# An antibody Fv at an arginine-centred site on a Roadblock/LAMTOR2 domain

An arginine near the target's C-terminus distinguished this site, lying where VH and VL met and touching residues of both. The target was a Roadblock/LAMTOR2 domain-containing protein from unclassified Nitrososphaerota. All structures and binding effects described here were model predictions, and experiments might show otherwise.

Target sequence: MGLSLINQMAQEYTLELDSLCNTVLNVNENIQAVSVINKQGRAVHKIARTGTGLPMQEQENEMLLMQAAITISMGRDFDEPLGEIGYVHVERKNLSLFSFPIGDYIVLVTSKAAIGSISLARKVATAVRRYKILP

Starting design: VH: QVQLVQSGAEVKKPGASVKVSCKASGYTFTDSFINWVRQAPGQGLEWMGEIKPEDGYTYYDEKFQGRVTMTRDTSISTAYMELSRLRSDDTAVYYCARRSALTPNLIPYWGQGTTVTVSS VL: DIQMTQSPSFLSASVGDRVTITCRASQSIKNFLAWYQQKPEKAPKRLIYKADNLQSGVPSRFSGSGSGTEFTLTISSLQPEDFATYYCQQYGAIHITFGQGTKLEIK

Backbone model:
């Protein structure tokens, strides 16, 4: 496989992740950021609304992403008897976090803390299921 | 080359059901999604929904919820769309379409279309 | 759902003319917009994706531009085979929607 073909495939992969993140961001106006993270907890793509950054240092953010990945990984121990994880929701006083597994990746969504988070989570899960991230 | 070949034209009476097939070739069927889009005579394109062949998950437009069923058989790389309780305004050409694995929700490959006529 | 409005709905033009078709989204779709050409009794053919990326095999007289809510398809010098109906499609949200179409006819 030539170098030019590899570069072309990398560009198209980035476009796919950008489309996924944008689609999820548009599910609800209260969604602040959408990240695609690998199973090691590293973000490989992110889109955020202007002015919605978390008040955290880079190292703290990395730990948050890693914790989300570990939670999904540990939960997979029950996939055979219970089925695969649909999503994980962590509700904080000032922020809602949602993790949606998709293949070997996780879509991490942050939103304003809000009543009715189940409706938001269902809509995001529907959107995420309309994508397939190839290994 | 990617190819989607649909079943032949159908003539149905109001209240009946129609099931259109779409056989895919030239790619790994479970790596992409199959969309269904229809077009009434002289009208624009109307997205009906899609199926994920890998696990059979479906997502329907609200207008068709309750009347449409999308299925697939991965052993023969074939998707199906069934529309029930047909009305005269369901007369249309029905297209299956593969959306790109690299640009989700973008539809680059279309079947040839299946004309469904609903008349008394 | 994101509404897509095309203008004009109908356009009459001569071979060699420069033609512009506009598509407006009801909310921002960034650059997740495609353009399709459809001839009678044929399936639609994708011309442009991601607002301004020309599909392989599509003549260079076709170009796209725009972002956010307003997008334009331009044909720089019409050819006889360009008389068709053109649709925009958004793919920046969970629900796929098409514009109502622009019919381009020979003047």
């Amino acid at each position: 496989m030539g170098l030019s073909l590899i570069n072309q495939m990398a560009q198209e992969y980035t476009l796919e992740l950008d489309s996924l993140c944008n689609t999820v961001l548009n599910v609800n106006e209260n969604i602040q950021a959408v990240s695609v993270i690998n199973k090691q907890g590293r973000a490989v793509h992110k889109i955020a609304r202007t002015g919605t950054g978390l008040p955290m240092q880079e190292q703290e953010n990395e730990m948050l992403l890693m914790q989300a990945a570990i939670t999904i990984s540990m939960g997979r121990d029950f996939d055979e008897p219970l089925g695969e994880i649909g999503y994980v929701h962590v509700e904080r006083k000032n922020l809602s976090l949602f993790s949606f597994p998709i293949g070997d990746y996780i879509v991490l969504v942050t939103s304003k803390a809000a009543i009715g988070s189940i409706s938001l989570a269902r809509k995001v899960a529907t959107a995420v299921r309309r994508y397939k991230i190839l290994p | 080359q990617v190819q989607l070949v649909q079943s032949g034209a159908e003539v149905k009476k109001p209240g009946a059901s129609v099931k259109v097939s779409c056989k895919a070739s030239g790619y790994t069927f479970t790596d992409s999604f199959i969309n269904w889009v229809r077009q009434a005579p002289g009208q624009g394109l109307e997205w009906m929904g899609e199926i994920k062949p890998e696990d059979g998950y479906t997502y329907y437009d609200e207008k068709f919820q309750g009347r449409v069923t999308m299925t697939r058989d991965t052993s023969i790389s074939t998707a199906y769309m069934e529309l029930s309780r047909l009305r005269s305004d369901d007369t249309a050409v029905y297209y299956c379409a593969r959306r790109s694995a690299l640009t989700p929700n973008l539809i680059p490959y279309w079947g040839q279309g299946t004309t469904v006529t609903v008349s008394s | 759902d994101i509404q897509m409005t095309q203008s004009p709905s109908f356009l009459s033009a001569s071979v060699g003319d420069r033609v512009t078709i506009t598509c407006r989204a009801s909310q921002s779709i960034k650059n997740f917009l495609a353009w399709y050409q459809q001839k009678p009794e044929k399936a639609p053919k994708r011309l442009i994706y991601k607002a301004d990326n020309l599909q392989s095999g599509v003549p260079s007289r076709f170009s796209g531009s725009g972002s956010g809510t307003e997008f334009t398809l331009t044909i720089s010098s019409l050819q006889p085979e360009d008389f068709a109906t053109y649709y925009c499609q958004q793919y920046g949200a969970i629900h796929i929607t098409f514009g109502q179409g622009t019919k381009l006819e020979i003047k």

Numbering ran sequentially along each chain, without an antibody numbering scheme. Binder residues are marked VH or VL, and unmarked residues belong to the target. Each round was compared with the parent, the best design up to that point.

The arginine, Arg130, lay in a basic stretch with Arg129 and Lys132, which initially faced acidic and aromatic residues of VH. A separate helix presented Leu15, Asp18, Ser19, Asn22 and Asn26 to VL.

## The basic stretch and the Asn22 helix

Round 1 introduced VH p.Tyr57Phe in CDR-H2, and the variant was predicted to bind better. The tyrosine had rested against Arg129, whereas the phenylalanine lay against Thr126 as well. Removing the hydroxyl may have let the ring settle more closely on this helical surface. Elsewhere, VH Lys52 gained a hydrogen bond to the Tyr131 backbone, VH Ala101 met Lys132, VH Leu102 moved from Glu12 to Leu134, and VH Pro104 left Glu16 and Tyr131. The substitution was carried forward.

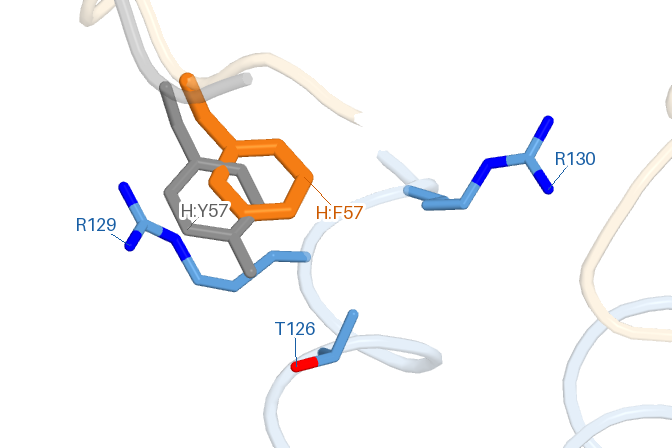
VH p.Tyr57Phe, with the old side chain in gray, the new one in orange, and target Thr126, Arg129 and Arg130 in blue. In every panel, a dashed line is a polar contact in that particular model; the text goes by what most predictions agree on, which may be fewer bonds.

In round 2, VH p.Phe57Tyr/VL p.Phe32Ser gave a poorer predicted binder. The restored tyrosine lost contact with Thr126. In CDR-L1, VL Phe32 had covered Asp18, Ser19 and Asn22, but serine reached only Asn22, to which it hydrogen-bonded. The salt bridge from VL Lys30 to Asp18 also disappeared. Undoing round 1 probably contributed, so the serine's own effect was uncertain. The parent was kept.

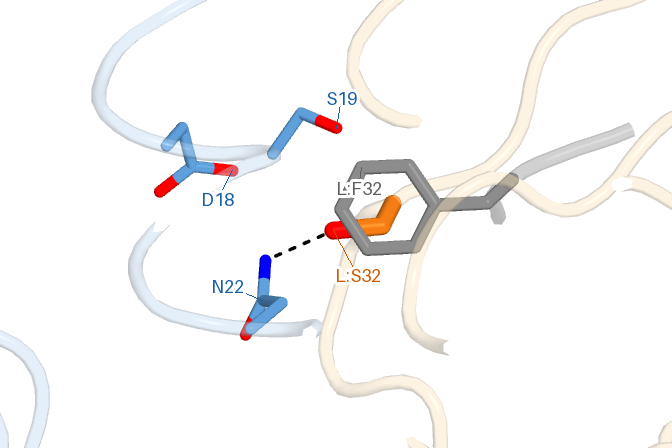
VL p.Phe32Ser beside target Asp18, Ser19 and Asn22.

## CDR-H3 and CDR-H1

Round 3 tested VH p.Arg99Tyr/p.Ala101Arg, which was predicted to destabilize the complex severely. In the parent, VH Arg99 hydrogen-bonded to the backbone of Arg130 despite their like charges, and VH Ala101 sat against Lys132. The variant could not be placed reliably on the target, leaving its contacts unknown. Loss of the backbone bond and a long cationic side chain beside Lys132 were both plausible causes. Neither substitution was retained.

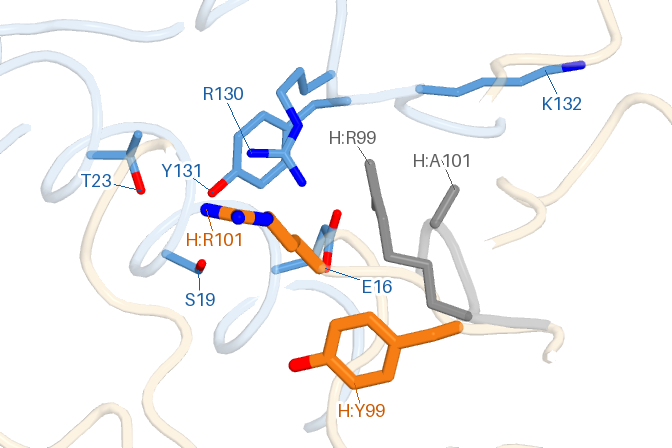
VH p.Arg99Tyr/p.Ala101Arg laid onto the parent's pose, with target Glu16, Ser19, Thr23, Arg130, Tyr131 and Lys132.

With VH p.Phe33Arg/p.Thr103Ile in round 4, the Fv was far less likely to bind, by the model. The ring of VH Phe33 in CDR-H1 had lain across Arg130, Tyr131 and Lys132, while VH Thr103 in CDR-H3 had contacted Glu12. Again no dependable binding geometry emerged. An arginine facing this basic stretch might have been repelled, although its effect could not be separated from that of the isoleucine. The parent stood.

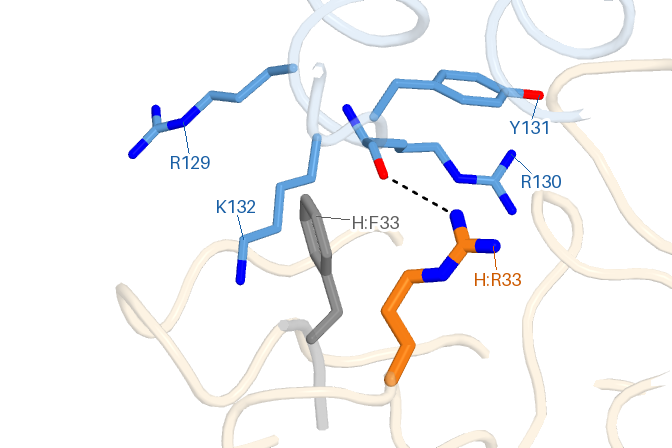
VH p.Phe33Arg with target Arg129, Arg130, Tyr131 and Lys132.

The round 5 substitution, VH p.Leu102Tyr in CDR-H3, was predicted to stabilize the complex. Leucine had contacted only Leu134, while tyrosine kept that contact and extended to Glu12 and Glu16. The larger ring may have helped by spanning the target's N-terminal helix and C-terminal tail. VH Pro104 regained Tyr131, although VH Phe33 and VH Lys52 lost their contacts with that residue and VH Trp47 parted from Arg130. This variant became the parent.

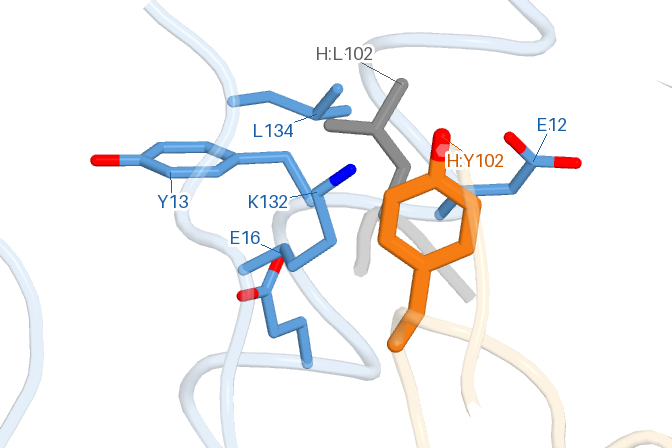
VH p.Leu102Tyr among target Glu12, Tyr13, Glu16, Lys132 and Leu134.

## The flanks and centre of the site

Round 6 made VL p.Phe32Gly alone, and the design was predicted to bind worse. Where the ring had covered Asp18, Ser19 and Asn22, glycine made no lasting contact. This suggested that the position needed a side chain able to engage the helix, without establishing which kind. The substitution was dropped.

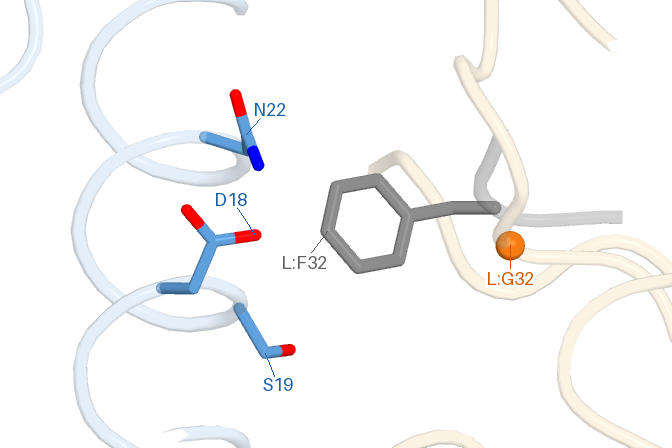
VL p.Phe32Gly opposite target Asp18, Ser19 and Asn22.

VH p.Thr30Tyr/p.Thr103Ser, in round 7, yielded a poorer predicted binder. The backbone of VH Thr30 in CDR-H1 had hydrogen-bonded to Lys132, which the tyrosine merely grazed. VH Thr103 had by then lain against Leu15 and Ser19, and serine kept only a faint contact with Leu15. VH Trp47 returned to Arg130, but either weakened contact could have outweighed that gain. The parent was unchanged.

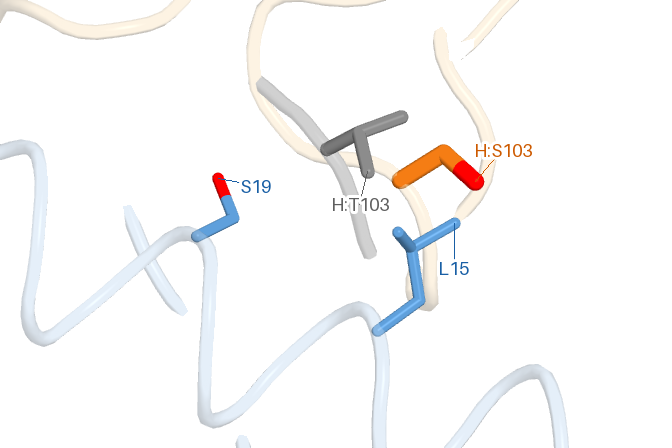
VH p.Thr103Ser near target Leu15 and Ser19.

In round 8, VH p.Glu50Thr in CDR-H2 was predicted to destabilize the complex greatly. The glutamate had formed a salt bridge with Arg130, and without it the model found no trustworthy arrangement of the partners. Threonine is shorter and uncharged, so it probably left the central arginine without its counter-charge. Because the substitution was made alone, the loss could be assigned to this position. VH Glu50 was kept.

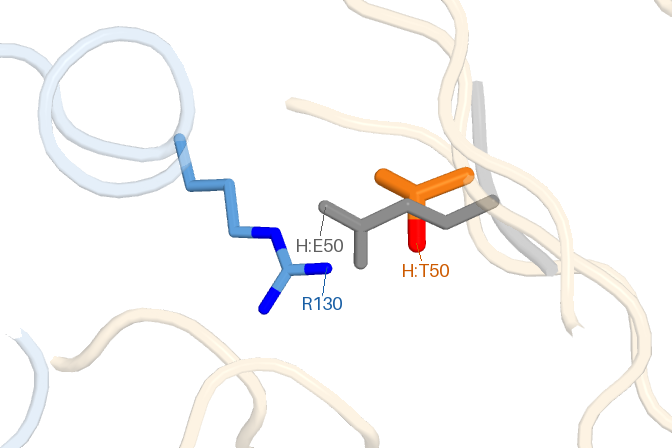
VH p.Glu50Thr facing target Arg130.

## CDR-L1 and CDR-L3

Round 9 combined VL p.Lys30Arg/p.Ile96Tyr and produced a better predicted binder. VL Lys30 had paired with Asp18 and leaned on Asn22, whereas the arginine hydrogen-bonded to Asn22. In CDR-L3, VL Ile96 had lacked any consistent contact, but tyrosine reached Arg130 with a hydrogen bond. The Fv also shifted, bringing VH Trp47 and VH Glu50 against Arg130 and VH Phe33 against Tyr131, which VH Pro104 left. Fuller enclosure of Arg130 was a possible explanation, though neither substitution was tested alone. Both were carried forward.

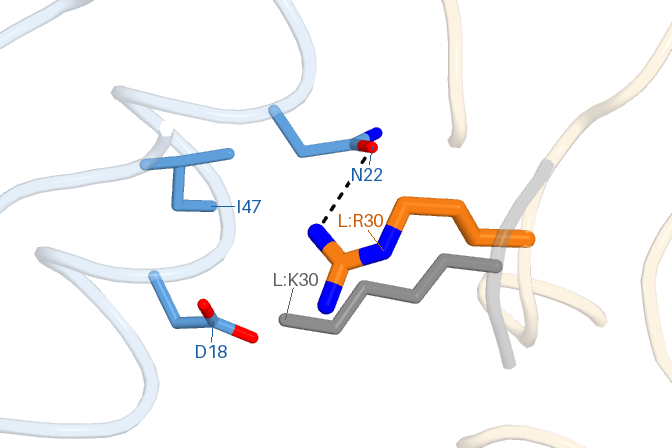
VL p.Lys30Arg with target Asp18, Asn22 and Ile47.

After VL p.Ile94Met in round 10, predicted binding was essentially unchanged. Methionine preserved the contacts with Thr126 and Ala127 and the backbone hydrogen bond to Arg130, but no longer nestled against that arginine. A salt bridge between VH Arg99 and Glu16 was also lost. Either hydrophobic side chain seemed adequate, perhaps because the hydrogen bond came from the main chain. The parent kept its isoleucine.

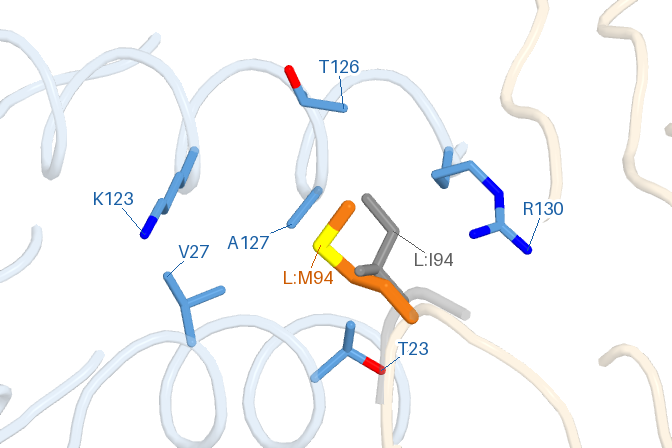
VL p.Ile94Met among target Thr23, Val27, Lys123, Thr126, Ala127 and Arg130.

Round 11 introduced VL p.Arg30Leu, which made the Fv less likely to bind, by the model. Leucine still touched Asn22 but could not supply the arginine's hydrogen bond. A long, positively charged donor appeared better suited to this polar surface near Asp18, and VL Arg30 stayed.

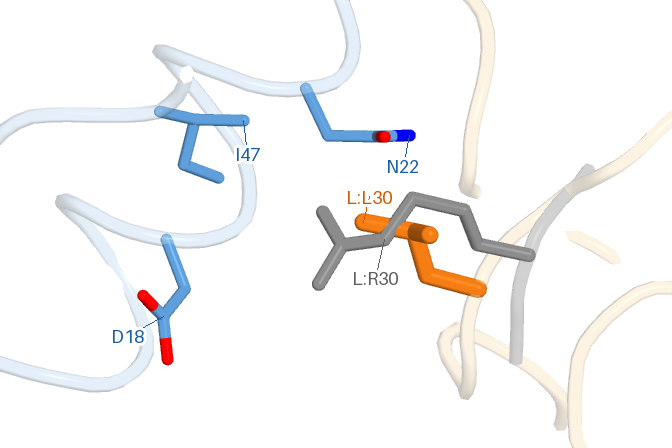
VL p.Arg30Leu beside target Asp18, Asn22 and Ile47.

## Around Arg129 and Leu15

The round 12 variant, VH p.Lys52Gln/p.Asn105Thr, was predicted to bind worse. In CDR-H2, VH Lys52 had hydrogen-bonded to the backbones of Arg129 and Tyr131, whereas glutamine bonded only to Arg129, through that residue's backbone and side chain. In CDR-H3, threonine met Leu15 where asparagine had made no persistent contact. VH Tyr102 gained Lys132, but VH Asp31 lost its salt bridge to that lysine, and VH Phe57 withdrew from Thr126 and Arg130. A looser hold on the basic stretch may have outweighed the additions. Neither substitution was adopted.

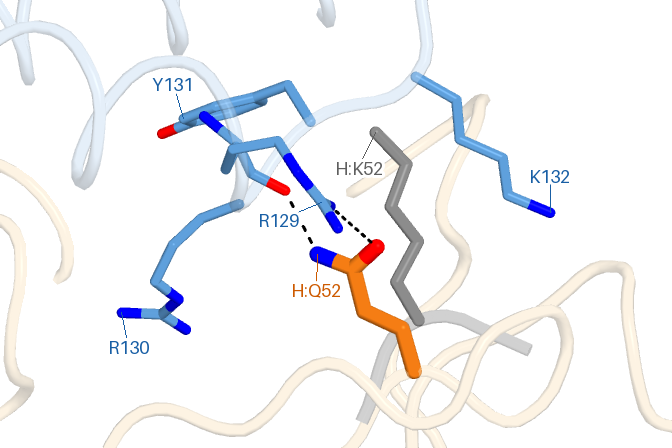
VH p.Lys52Gln with target Arg129, Arg130, Tyr131 and Lys132.

In round 13, VH p.Thr103Ser/VL p.Phe32Asp was predicted to stabilize the complex. VH residue 103 only brushed Glu12, both before and after. At VL residue 32, aspartate replaced the ring's broad contact with hydrogen bonds to Ser19 and Asn22, staying close against Ser19 despite the like charge of nearby Asp18. Asn22 exchanged a backbone hydrogen bond from VL Gly92 for one from VL Ile29, and VL Arg30 settled against Asn22 and Ile47. The new polar bonds may have suited the helix, with VL Arg30 and VL Lys50 tempering the repulsion, but the serine's share was not isolated. Both substitutions entered the parent.

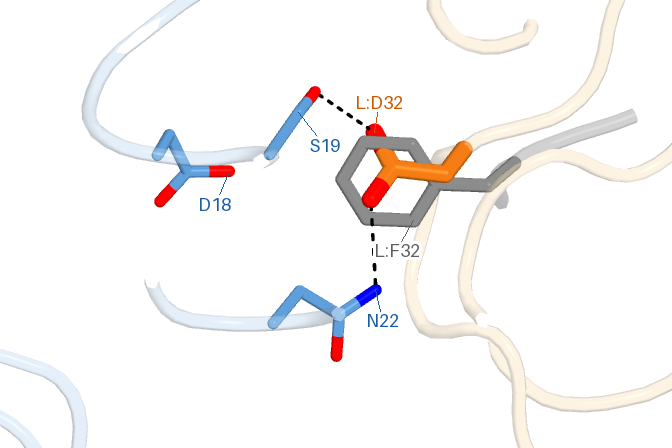
VL p.Phe32Asp facing target Asp18, Ser19 and Asn22.

Round 14 tested VH p.Asp55Phe/VL p.Lys50His, and the result was a poorer predicted binder. The salt bridge from VH Asp55 to Arg129 vanished, and phenylalanine found no stable partner. In CDR-L2, histidine remained against Leu15 but lacked the lysine's salt bridge to Asp18 and hydrogen bond to Ser19. VL Asp32 also lost its bond to Ser19, and VH Phe57 left Arg130. New contacts from VH Tyr102 to Glu16 and from VH Pro104 to Met9 apparently did not make up for the lost charge pairing. The parent was retained.

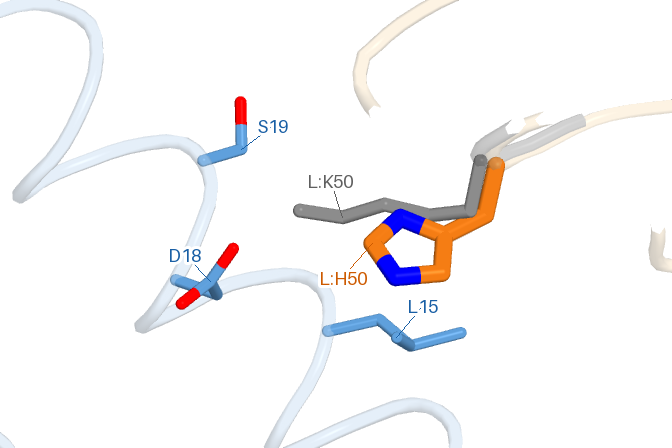
VL p.Lys50His near target Leu15, Asp18 and Ser19.

With VH p.Pro104Leu in round 15, the design was predicted to bind about as well as the parent. Proline had rested on Glu16, and leucine rested on Leu15 instead, in what seemed an even exchange. The substitution was not carried forward.

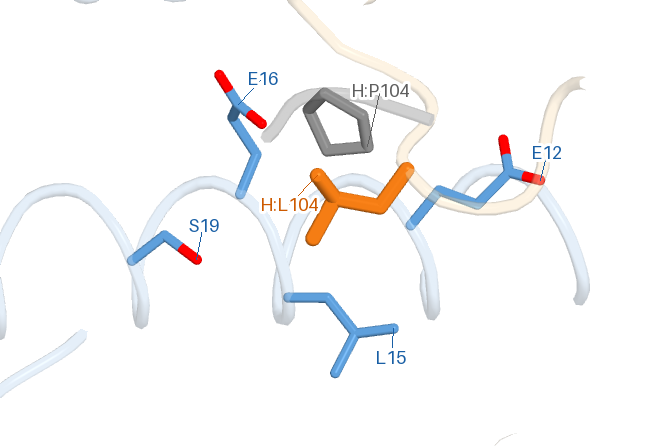
VH p.Pro104Leu with target Glu12, Leu15, Glu16 and Ser19.

## The interface as a whole

The best design overall came from round 13 and carried VH p.Tyr57Phe/p.Leu102Tyr/p.Thr103Ser and VL p.Lys30Arg/p.Phe32Asp/p.Ile96Tyr. It was predicted to bind far better than the starting Fv, with moderate confidence in the modelled interface.

Final design: VH: QVQLVQSGAEVKKPGASVKVSCKASGYTFTDSFINWVRQAPGQGLEWMGEIKPEDGFTYYDEKFQGRVTMTRDTSISTAYMELSRLRSDDTAVYYCARRSAYSPNLIPYWGQGTTVTVSS VL: DIQMTQSPSFLSASVGDRVTITCRASQSIRNDLAWYQQKPEKAPKRLIYKADNLQSGVPSRFSGSGSGTEFTLTISSLQPEDFATYYCQQYGAIHYTFGQGTKLEIK

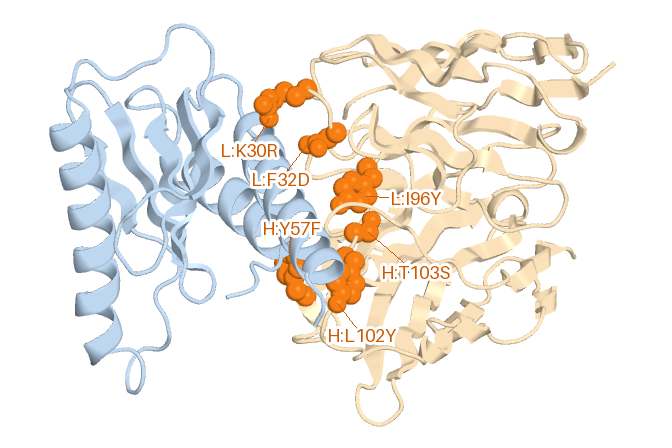
The whole final complex, with the target in pale blue, the binder in pale orange, and side chains that differ from the start as orange spheres.

The predictions favored an acidic and aromatic surround for Arg130. VH Glu50 supplied the counter-charge and was the clearest single requirement. VH Phe33, VH Trp47, VH Tyr59 and VL Tyr96 lined the site, VH Arg99 bonded to the target's backbone, and VL position 94 accepted isoleucine or methionine. Single substitutions favored phenylalanine over tyrosine at VH position 57 and tyrosine over leucine at VH position 102. The neighbouring positive charges also had acidic partners: VH Asp55 for Arg129, and VH Asp31 and VH Glu54 for Lys132.

Along the Asn22 helix, the predictions favored polar side chains that reached the target: arginine at VL position 30, aspartate at VL position 32 and lysine at VL position 50, although much of that evidence came from paired substitutions. VH position 104 tolerated proline or leucine. The changes most clearly disfavored on their own were removing the carboxylate of VH Glu50, reducing VL position 32 to glycine and placing leucine at VL position 30. Paired substitutions further cautioned against adding arginines opposite the basic stretch, and against trading its salt bridges and backbone hydrogen bonds for bulk.